The target, an MGMT family protein from Alteromonadaceae: MYLIEDATPAEKYKAILGVVKRVPKGCVATYSQIADIAGLPGRARMVGKALGATFASSEIPWFRVLRADGRIAFGADTHIGKEQAMHLSNETIEVKNMRVNLKLYQWRPESLWGDSTD

The starting design, a 70-residue minibinder: SEEEIEILKQVAKMFNIVFDKLMKGEEMDPEEIKQFEKLLEKLDRMDDDDPDENPSGFIEKFYDIYFNNQ

Co-folded model of the target and the binder:
Amino acid sequence: MYLIEDATPAEKYKAILGVVKRVPKGCVATYSQIADIAGLPGRARMVGKALGATFASSEIPWFRVLRADGRIAFGADTHIGKEQAMHLSNETIEVKNMRVNLKLYQWRPESLWGDSTD
Amino acid sequence: SEEEIEILKQVAKMFNIVFDKLMKGEEMDPEEIKQFEKLLEKLDRMDDDDPDENPSGFIEKFYDIYFNNQ
């Protein structure tokens, strides 16, 4: 993993948004997973700031990003929480009690350790 | 605070202006880059009360700005 803590703010936000764009349809990722892949471990809050700042864009699949325990970050009675759950259901991702089963749906990109080819 | 909300509005506006250039790696006006970086530094310094694994506070504030036109 390549760290970018010394990059400019714009480069950091670009890296985060670029990683989120890579989450495939039908998969989910956690805020900390996005931060780790972007080279910014410990910066899960920065992921939230990046997603919030780009709500107007149709290119950023913000709804595929969840809490570490697989929960949607918003209450079931909020508009944004209901919208996130609806987007996930439209991709055939099962949402039960505002939670997604990460074992079934969590994105596992090839660049992460844990894939053996020998 | 009202100062924080104004910064968030400016950030949202600036992202709308620069997003395509930023993500495609296209050349940006040096004054746009300078303004964008200053706003992002302000955003990065803003505290929220959310834990690192649940960054809902700023997301909800931006959601309100985009969809409630505050």
């Amino acid at each position: 993993m390549y760290l970018i803590e010394d990059a400019t703010p714009a480069e950091k936000y670009k890296a985060i948004l670029g990683v989120v764009k890579r989450v495939p349809k039908g998969c989910v990722a956690t805020y900390s997973q996005i931060a780790d892949i972007a080279g910014l471990p410990g910066r899960a809050r920065m992921v939230g700031k990046a997603l919030g700042a780009t709500f107007a864009s149709s290119e950023i699949p913000w709804f595929r990003v969840l809490r570490a325990d697989g929960r949607i970050a918003f209450g079931a009675d909020t508009h944004i929480g209901k919208e996130q759950a609806m987007h996930l259901s439209n991709e055939t991702i099962e949402v039960k009690n505002m939670r997604v089963n990460l074992k079934l749906y969590q994105w596992r990109p090839e660049s992460l350790w844990g894939d053996s080819t020998d | 605070s009202e100062e924080e909300i104004e910064i968030l509005k400016q950030v949202a506006k600036m992202f709308n202006i620069v997003f395509d250039k930023l993500m495609k790696g296209e050349e940006m006006d040096p004054e746009e880059i300078k303004q964008f970086e200053k706003l992002l530094e302000k955003l990065d310094r803003m505290d929220d009360d959310d834990p690192d694994e649940n960054p809902s506070g700023f997301i909800e504030k931006f959601y309100d700005i985009y969809f409630n036109n505050q």

The site ran from a target helix bearing Pro9, Ala10, Tyr13 and Lys14, across a stretch from basic Arg45 and Lys49 to Phe55, to a patch around Tyr31, Arg67 and Phe74. Binder helices 1 and 2 covered the first region and reached into the middle, while helix 3 covered the rest. All structures and binding effects described here were computed, not measured. Each step edited the current lead, initially the starting design, and edit names always refer to binder residues.

Step 1 was Phe36Tyr + Glu37Phe + Pro55Val + Phe58Tyr. Phe36 had touched target Ala10, and Glu37 had hydrogen-bonded to target Thr8 and the Ala10 backbone. Pro55 had met target Tyr31, Arg45 and Gly48, and Phe58 target Lys49. Computed binding went down sharply. Tyr36 made no steady contact and Phe37 lacked the hydrogen bonds, suggesting that helix 2 had loosened.

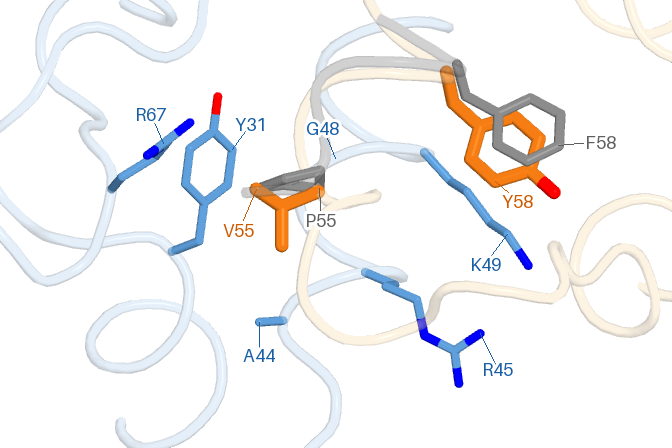
Pro55Val and Phe58Tyr, with old side chains gray, new ones orange, and target residues including Tyr31, Arg45 and Lys49 blue. In every panel, a dashed line is a polar contact in that particular model; the description keeps to bonds found in a majority of the models.

Step 2, Phe62Ile + Tyr66Trp, changed two rings that together covered target Gly52, Ala53, Phe55 and Ala56. The modelled interface deteriorated greatly. The binder could no longer be placed reliably, so a need for the original ring shapes was only a guess.

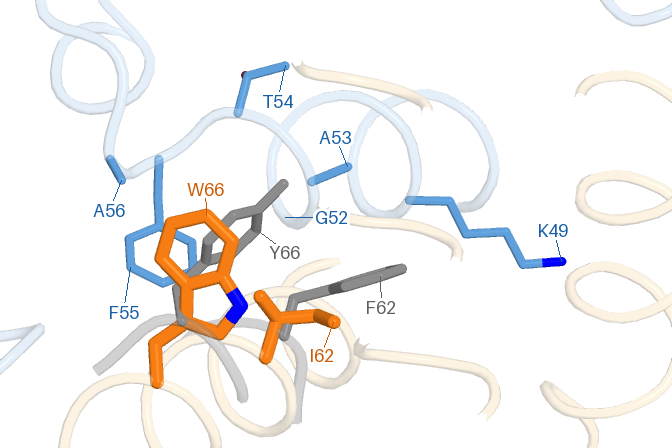
Phe62Ile and Tyr66Trp with target Gly52, Ala53, Phe55 and Ala56.

Step 3 tried Phe19Arg + Ser56Trp. Phe19 had rested on target Thr54, Ser57, Glu59 and Ile60, and Ser56 on target Ala73 and Phe74. Predicted binding was reduced. Trp56 added target Tyr31 and Arg67, but Arg19 found no steady partner and binder Met23 left target Lys14 and Leu17. The losses along helix 1 probably outweighed any gain.

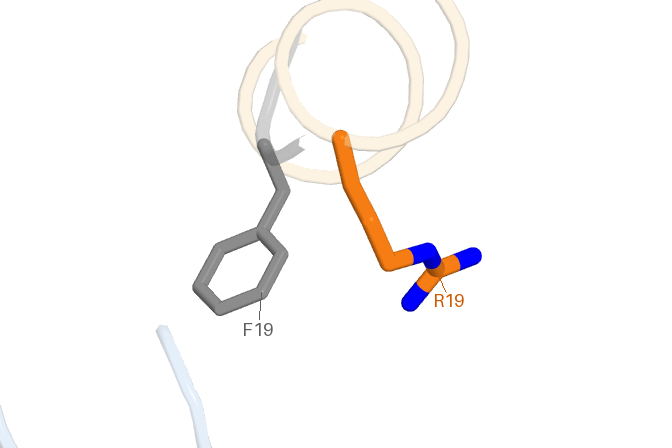
Phe19Arg, with the old binder overlaid on the new pose and no target residue near enough to draw.

Step 4 combined Pro51Ala + Asp52Thr + Phe62Arg + Tyr66Trp. Pro51 had grazed target Arg45, Asp52 had formed a salt bridge with it, and the two rings had flanked target Phe55. The set was computed to be highly unfavorable. Again no dependable pose emerged, hinting that position 62, position 66 or both helped seat the binder.

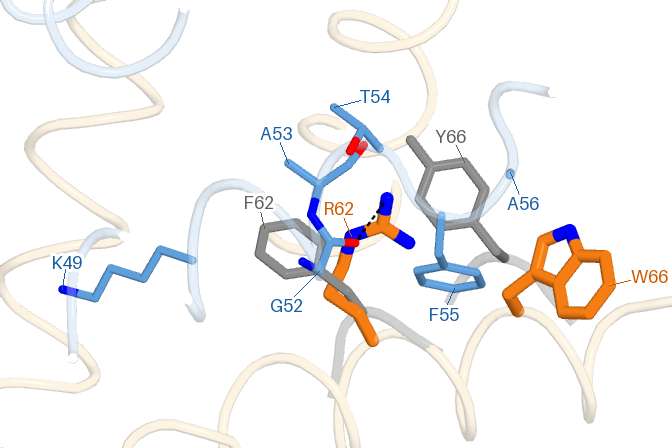
Phe62Arg and Tyr66Trp with target Lys49, Gly52, Ala53 and Phe55.

In step 5, Phe15Ser + Leu22His replaced a ring lying on target Tyr13, Ala53 and Thr54 and a leucine against target Lys14. The pair was predicted to destabilize the complex. His22 kept its contact, but Ser15 reached only target Ala53, probably being too small to fill the ring's space.

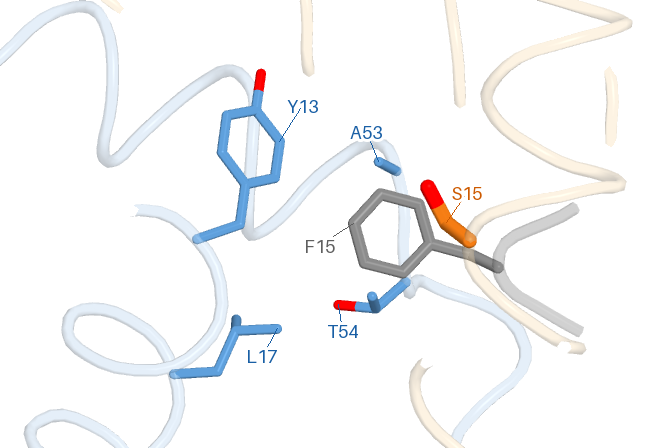
Phe15Ser with target Tyr13, Leu17, Ala53 and Thr54.

Step 6 was Leu40Arg + Asp52Glu + Ser56Gly + Tyr63Phe. Leu40 had covered target Pro9, Ala10 and Tyr13, and Asp52 had paired with target Arg45. Ser56 had met target Ala73 and Phe74, and Tyr63 had hydrogen-bonded to target Glu83. Computed binding fell steeply. Arg40 kept only target Pro9, Glu52 and Gly56 made glancing contacts, and Phe63 stayed packed but lacked the bonding hydroxyl. Any of these could have contributed.

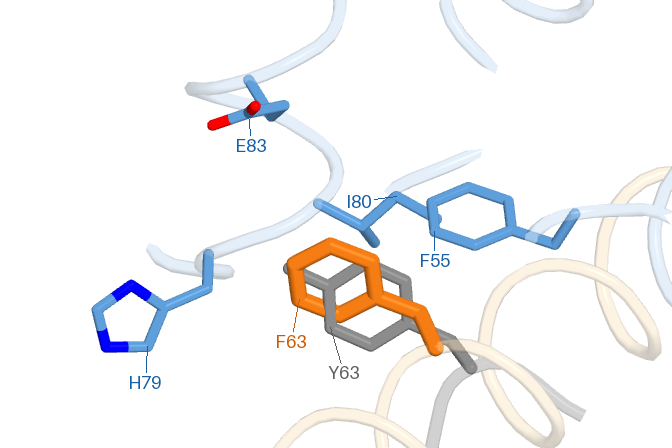
Tyr63Phe with target Phe55, His79, Ile80 and Glu83.

Step 7 tried Asn16Asp + Glu37Asn + Pro55Gln + Phe67Met. Asn16 had grazed target Ala56, Glu37 had bonded to target Thr8 and Ala10, Pro55 had met target Tyr31, Arg45 and Gly48, and Phe67 target Phe55. The modelled interface improved, and all four edits entered the current lead. Asn37 kept the bond to the target's Ala10 backbone, and Gln55 lay against target Tyr31 and Ala44. Yet Met67 lost steady contact and the salt bridges to target Arg45 disappeared, so the contacts did not explain the gain.

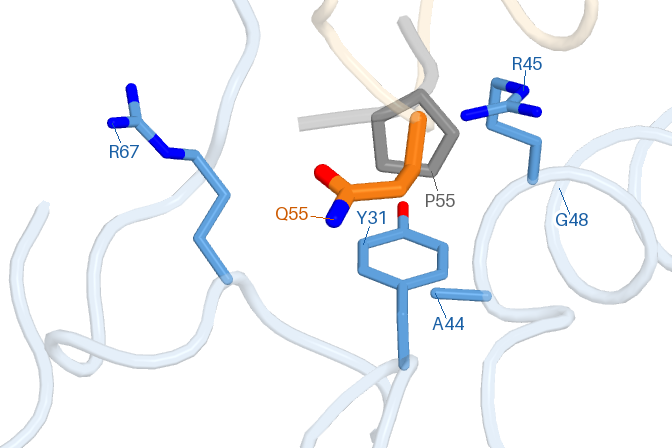
Pro55Gln with target Tyr31, Ala44, Arg45 and Gly48.

Step 8, Ile33Ala + Phe36Tyr, edited two residues touching target Ala10, the isoleucine only faintly. Predicted binding was reduced. Neither replacement held that contact, perhaps because a small nonpolar spot suited neither a shortened side chain nor an added hydroxyl.

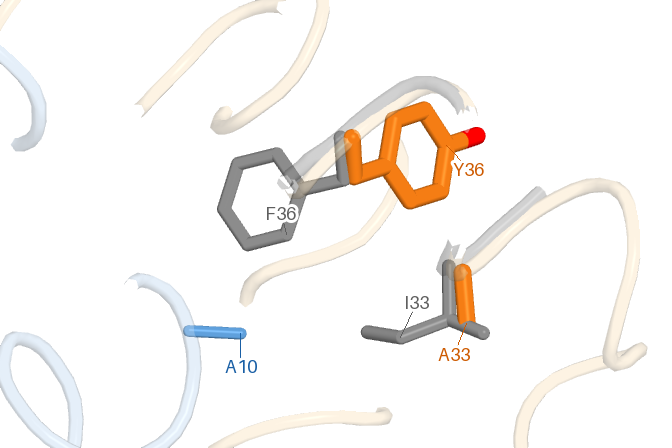
Ile33Ala and Phe36Tyr with target Ala10.

Step 9 was Leu43Ile + Ser56Val. Leu43 had leaned on target Tyr13 and Lys49, and Ser56 on target Phe74. The pair was predicted to destabilize the complex strongly. Val56 added target Tyr31 and Ala73, while Ile43 lost target Tyr13. Both new side chains branch next to the backbone, which helices tend to tolerate poorly, and that may have added to the cost.

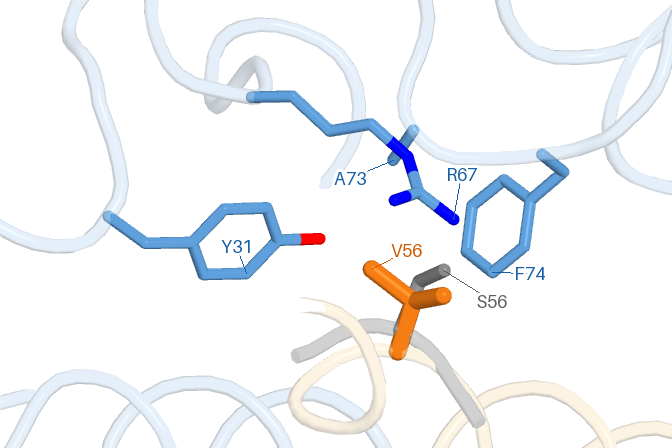
Ser56Val with target Tyr31, Arg67, Ala73 and Phe74.

Step 10 paired Phe15Gln + Ile59Lys. Phe15 had covered target Tyr13, Ala53 and Thr54, while Ile59 had nestled among target Tyr31, Gly48, Leu51, Phe55 and Phe74. Computed binding went far down. Gln15 and Lys59 hydrogen-bonded to the target backbone at Ala50 and Leu51 respectively, but that probably could not repay losing a ring and burying a charge.

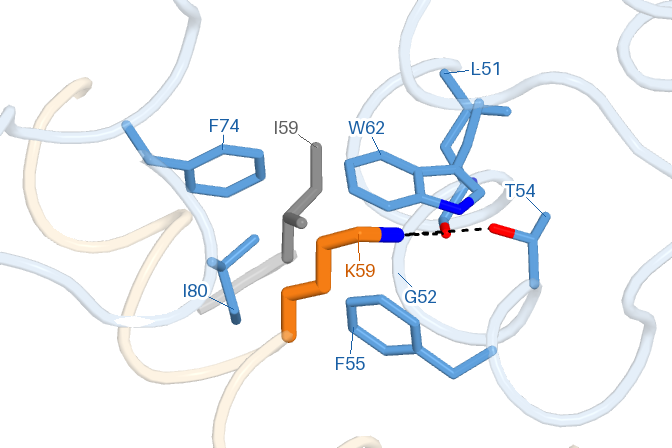
Ile59Lys with target Leu51, Phe55, Trp62 and Phe74.

Step 11, Phe15Gln + Phe19Leu + Leu22Gln + Ile59Lys, revisited those positions and also changed the ring spanning target Thr54 to Ile60 and the leucine on target Lys14. The modelled interface deteriorated severely. Gln15 kept only target Ala53, Leu19 covered less surface and Gln22 scarcely reached its partner. Thinner packing along helix 1 likely compounded the charge at 59.

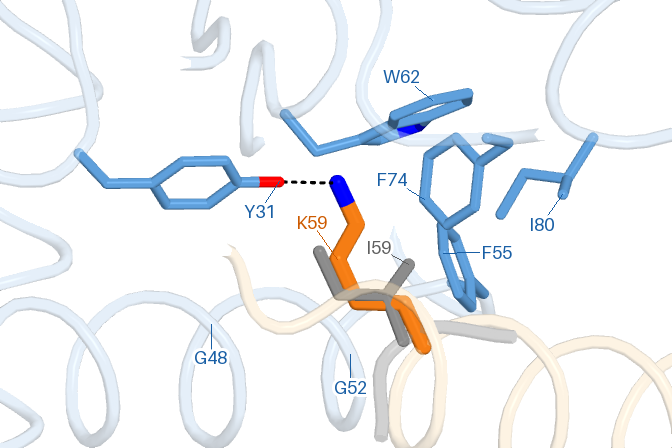
Ile59Lys with target Tyr31, Gly52, Phe55 and Phe74.

In step 12, Met14Asn + Asn54Thr altered two residues with no lasting target contact. The edits were computed to be unfavorable. Thr54 gained target Arg45 and Asn14 stayed clear, so the contacts offered no explanation, though asparagine's weak preference for helices may have mattered.

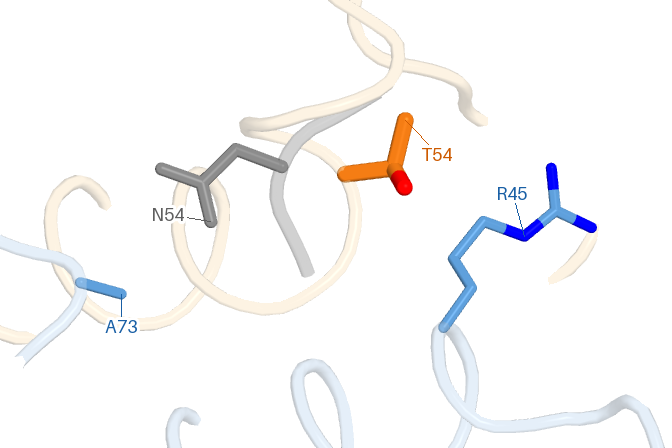
Asn54Thr with target Arg45 and Ala73.

Step 13 was Leu22Met + Ile33Met + Phe58Tyr + Tyr66Pro. In order, the old residues had touched the target at Lys14, Ala10 (faintly), Lys49, and Phe55 with Ala56. Predicted binding was greatly reduced. The first three positions kept their partners, but Pro66 lost its own, and binder Ile59 slipped off target Tyr31 and Gly48. Proline probably disturbed helix 3 as well as removing a ring.

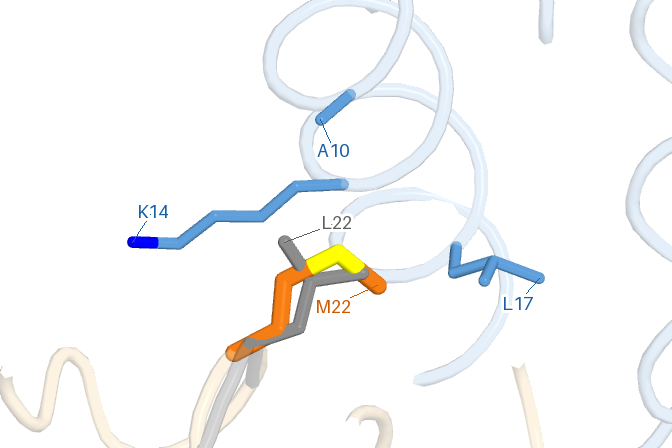
Leu22Met with target Ala10, Lys14 and Leu17.

Step 14 paired Ser56Glu + Ile59Met. Ser56 had touched target Phe74, and Ile59 had occupied the pocket lined by target Tyr31, Leu51, Phe55 and Phe74. Computed binding went up, and both edits joined the current lead. Glu56 formed a salt bridge with target Arg67 and lay along target Tyr31, Ala73 and Phe74, while Met59 kept the pocket contacts. Matching a charge while leaving the pocket nonpolar plausibly helped, although neither edit was tested alone.

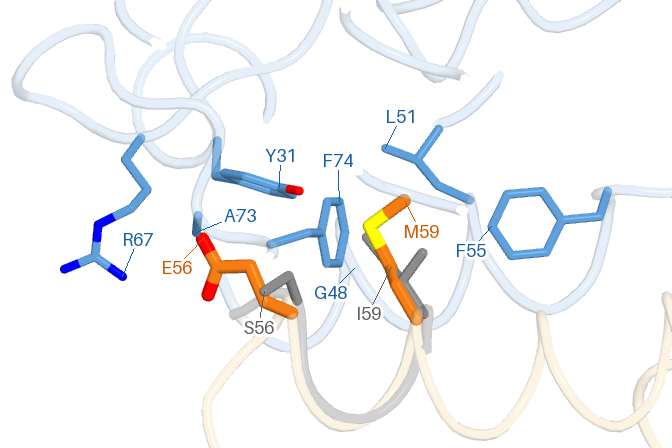
Ser56Glu and Ile59Met with target Tyr31, Leu51, Phe55, Arg67 and Phe74.

Step 15 tried Phe15Gln + Asp16Lys + Gln55Pro + Met59Lys. Phe15 had covered target Tyr13, Ala53 and Thr54, Asp16 had grazed target Ala56, Gln55 had met target Tyr31 and Ala44, and Met59 had filled the pocket. The modelled interface deteriorated. Gln15 lost target Tyr13, and Lys59 hydrogen-bonded to target Tyr31 but gave up Gly48, Leu51 and Phe74. Polar groups again seemed poor substitutes for nonpolar packing.

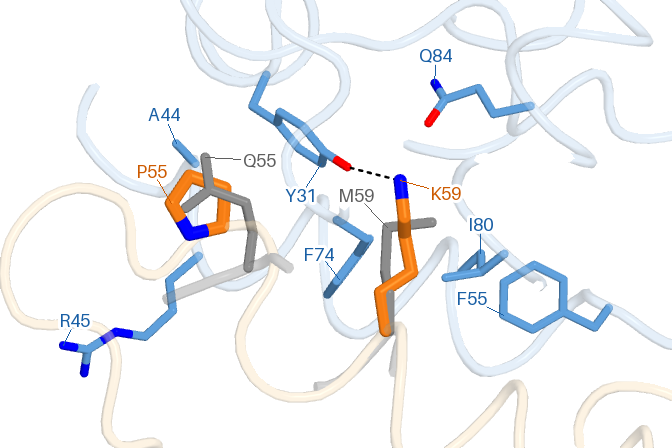
Met59Lys and Gln55Pro with target Tyr31, Ala44, Phe55 and Ile80.

Step 16, Phe15Gln + Phe58Tyr, changed the rings against target Tyr13 and Lys49 respectively. It was computed to be very unfavorable. Tyr58 kept its contact, Gln15 bonded to the target's Ala50 backbone, and binder Phe19 shifted toward target Tyr13, Lys14 and Leu17. Phe15 may therefore have helped hold helix 1 in position, though a cost from Tyr58 could not be excluded.

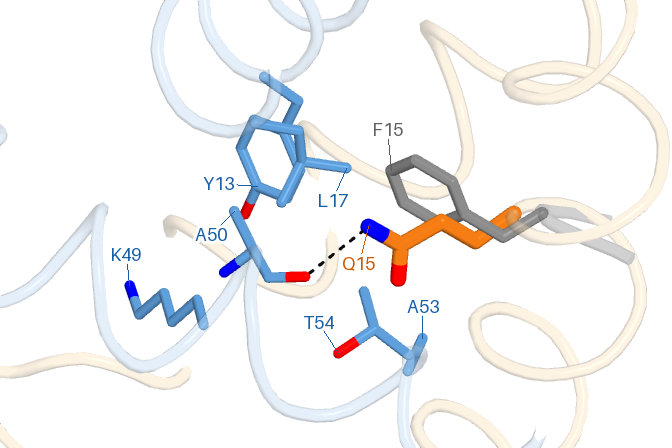
Phe15Gln with target Tyr13, Ala50, Ala53 and Thr54.

Step 17 was Leu43Glu + Asp44Met + Glu56Trp + Tyr63Trp. Leu43 had leaned on target Tyr13 and Lys49, and the others had made polar bonds to target Tyr13, Arg67 and Glu83 respectively. Computed binding went down. Glu43 hydrogen-bonded to target Tyr13, Trp63 did so to target His79, and Met44 added packing. These gains perhaps failed to offset losing the salt bridge and the bond to target Glu83.

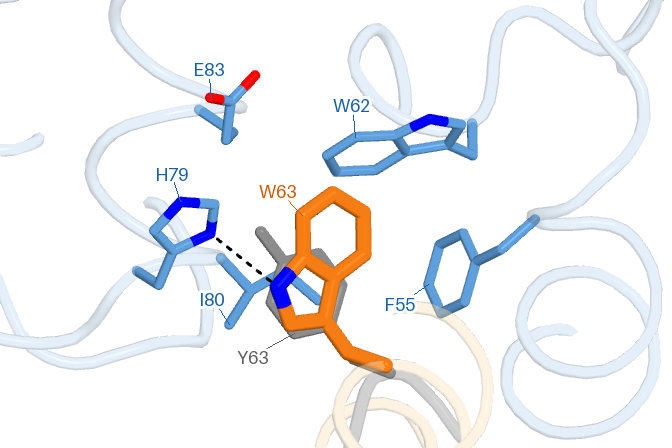
Tyr63Trp with target Phe55, Trp62, His79, Ile80 and Glu83.

Step 18 paired Glu60Ala + Phe62Tyr. Glu60 had rested on target Phe74, and Phe62 on target Lys49, Gly52, Ala53 and Phe55. The edits were predicted to destabilize the complex substantially. Ala60 hardly reached its partner and Tyr62 lost target Lys49. A hydroxyl may have fitted badly where the ring lay against the target helix, but the two effects could not be separated.

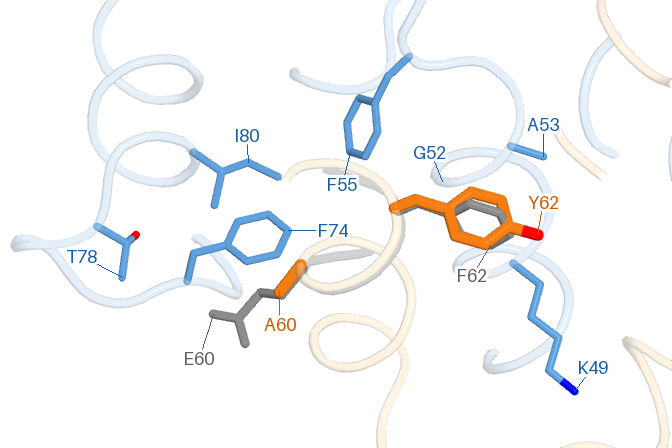
Glu60Ala and Phe62Tyr with target Lys49, Gly52, Phe55 and Phe74.

The best design came from step 14 and carried Asn16Asp + Glu37Asn + Pro55Gln + Ser56Glu + Ile59Met + Phe67Met, with predicted binding far better than at the start.

Its sequence: SEEEIEILKQVAKMFDIVFDKLMKGEEMDPEEIKQFNKLLEKLDRMDDDDPDENQEGFMEKFYDIYMNNQ

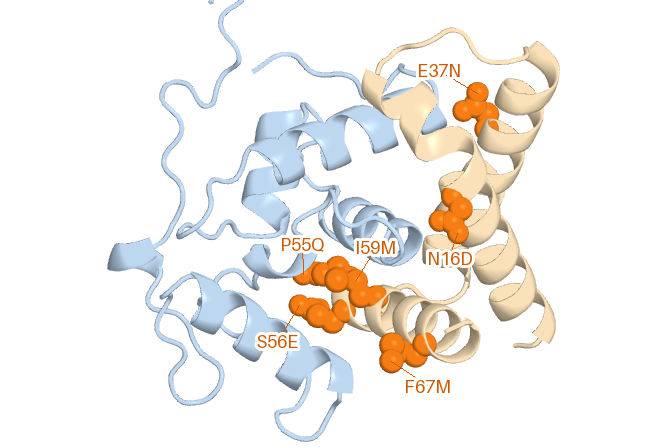
The whole final complex, with the target pale blue, the binder pale orange and side chains that differ from the start as orange spheres.

Because edits always came in groups, lessons about single positions remained inferences. The predictions favored a largely nonpolar binder face: phenylalanines at 15, 19 and 62 around the target's Gly52 to Ile60 stretch, tyrosines at 63 and 66 beside target Phe55, and Phe36, Leu40 and Leu43 along target Pro9 to Tyr13. They favored an uncharged, hydrophobic side chain such as methionine at binder position 59, alongside a glutamate at 56 facing target Arg67. The favored designs also kept a polar residue at 37 bonded to the target's Ala10 backbone, whereas salt bridges to target Arg45 appeared dispensable.

The predictions disfavored designs with polar residues at binder position 15, arginine at 19 or 40, lysine at 59, or proline or tryptophan at 66. Even swapping phenylalanine for tyrosine at 36, 58 or 62 appeared only in designs with lower computed binding. Against this target, they favored keeping the close nonpolar fit and matching charge beside it over trading that fit for new hydrogen bonds.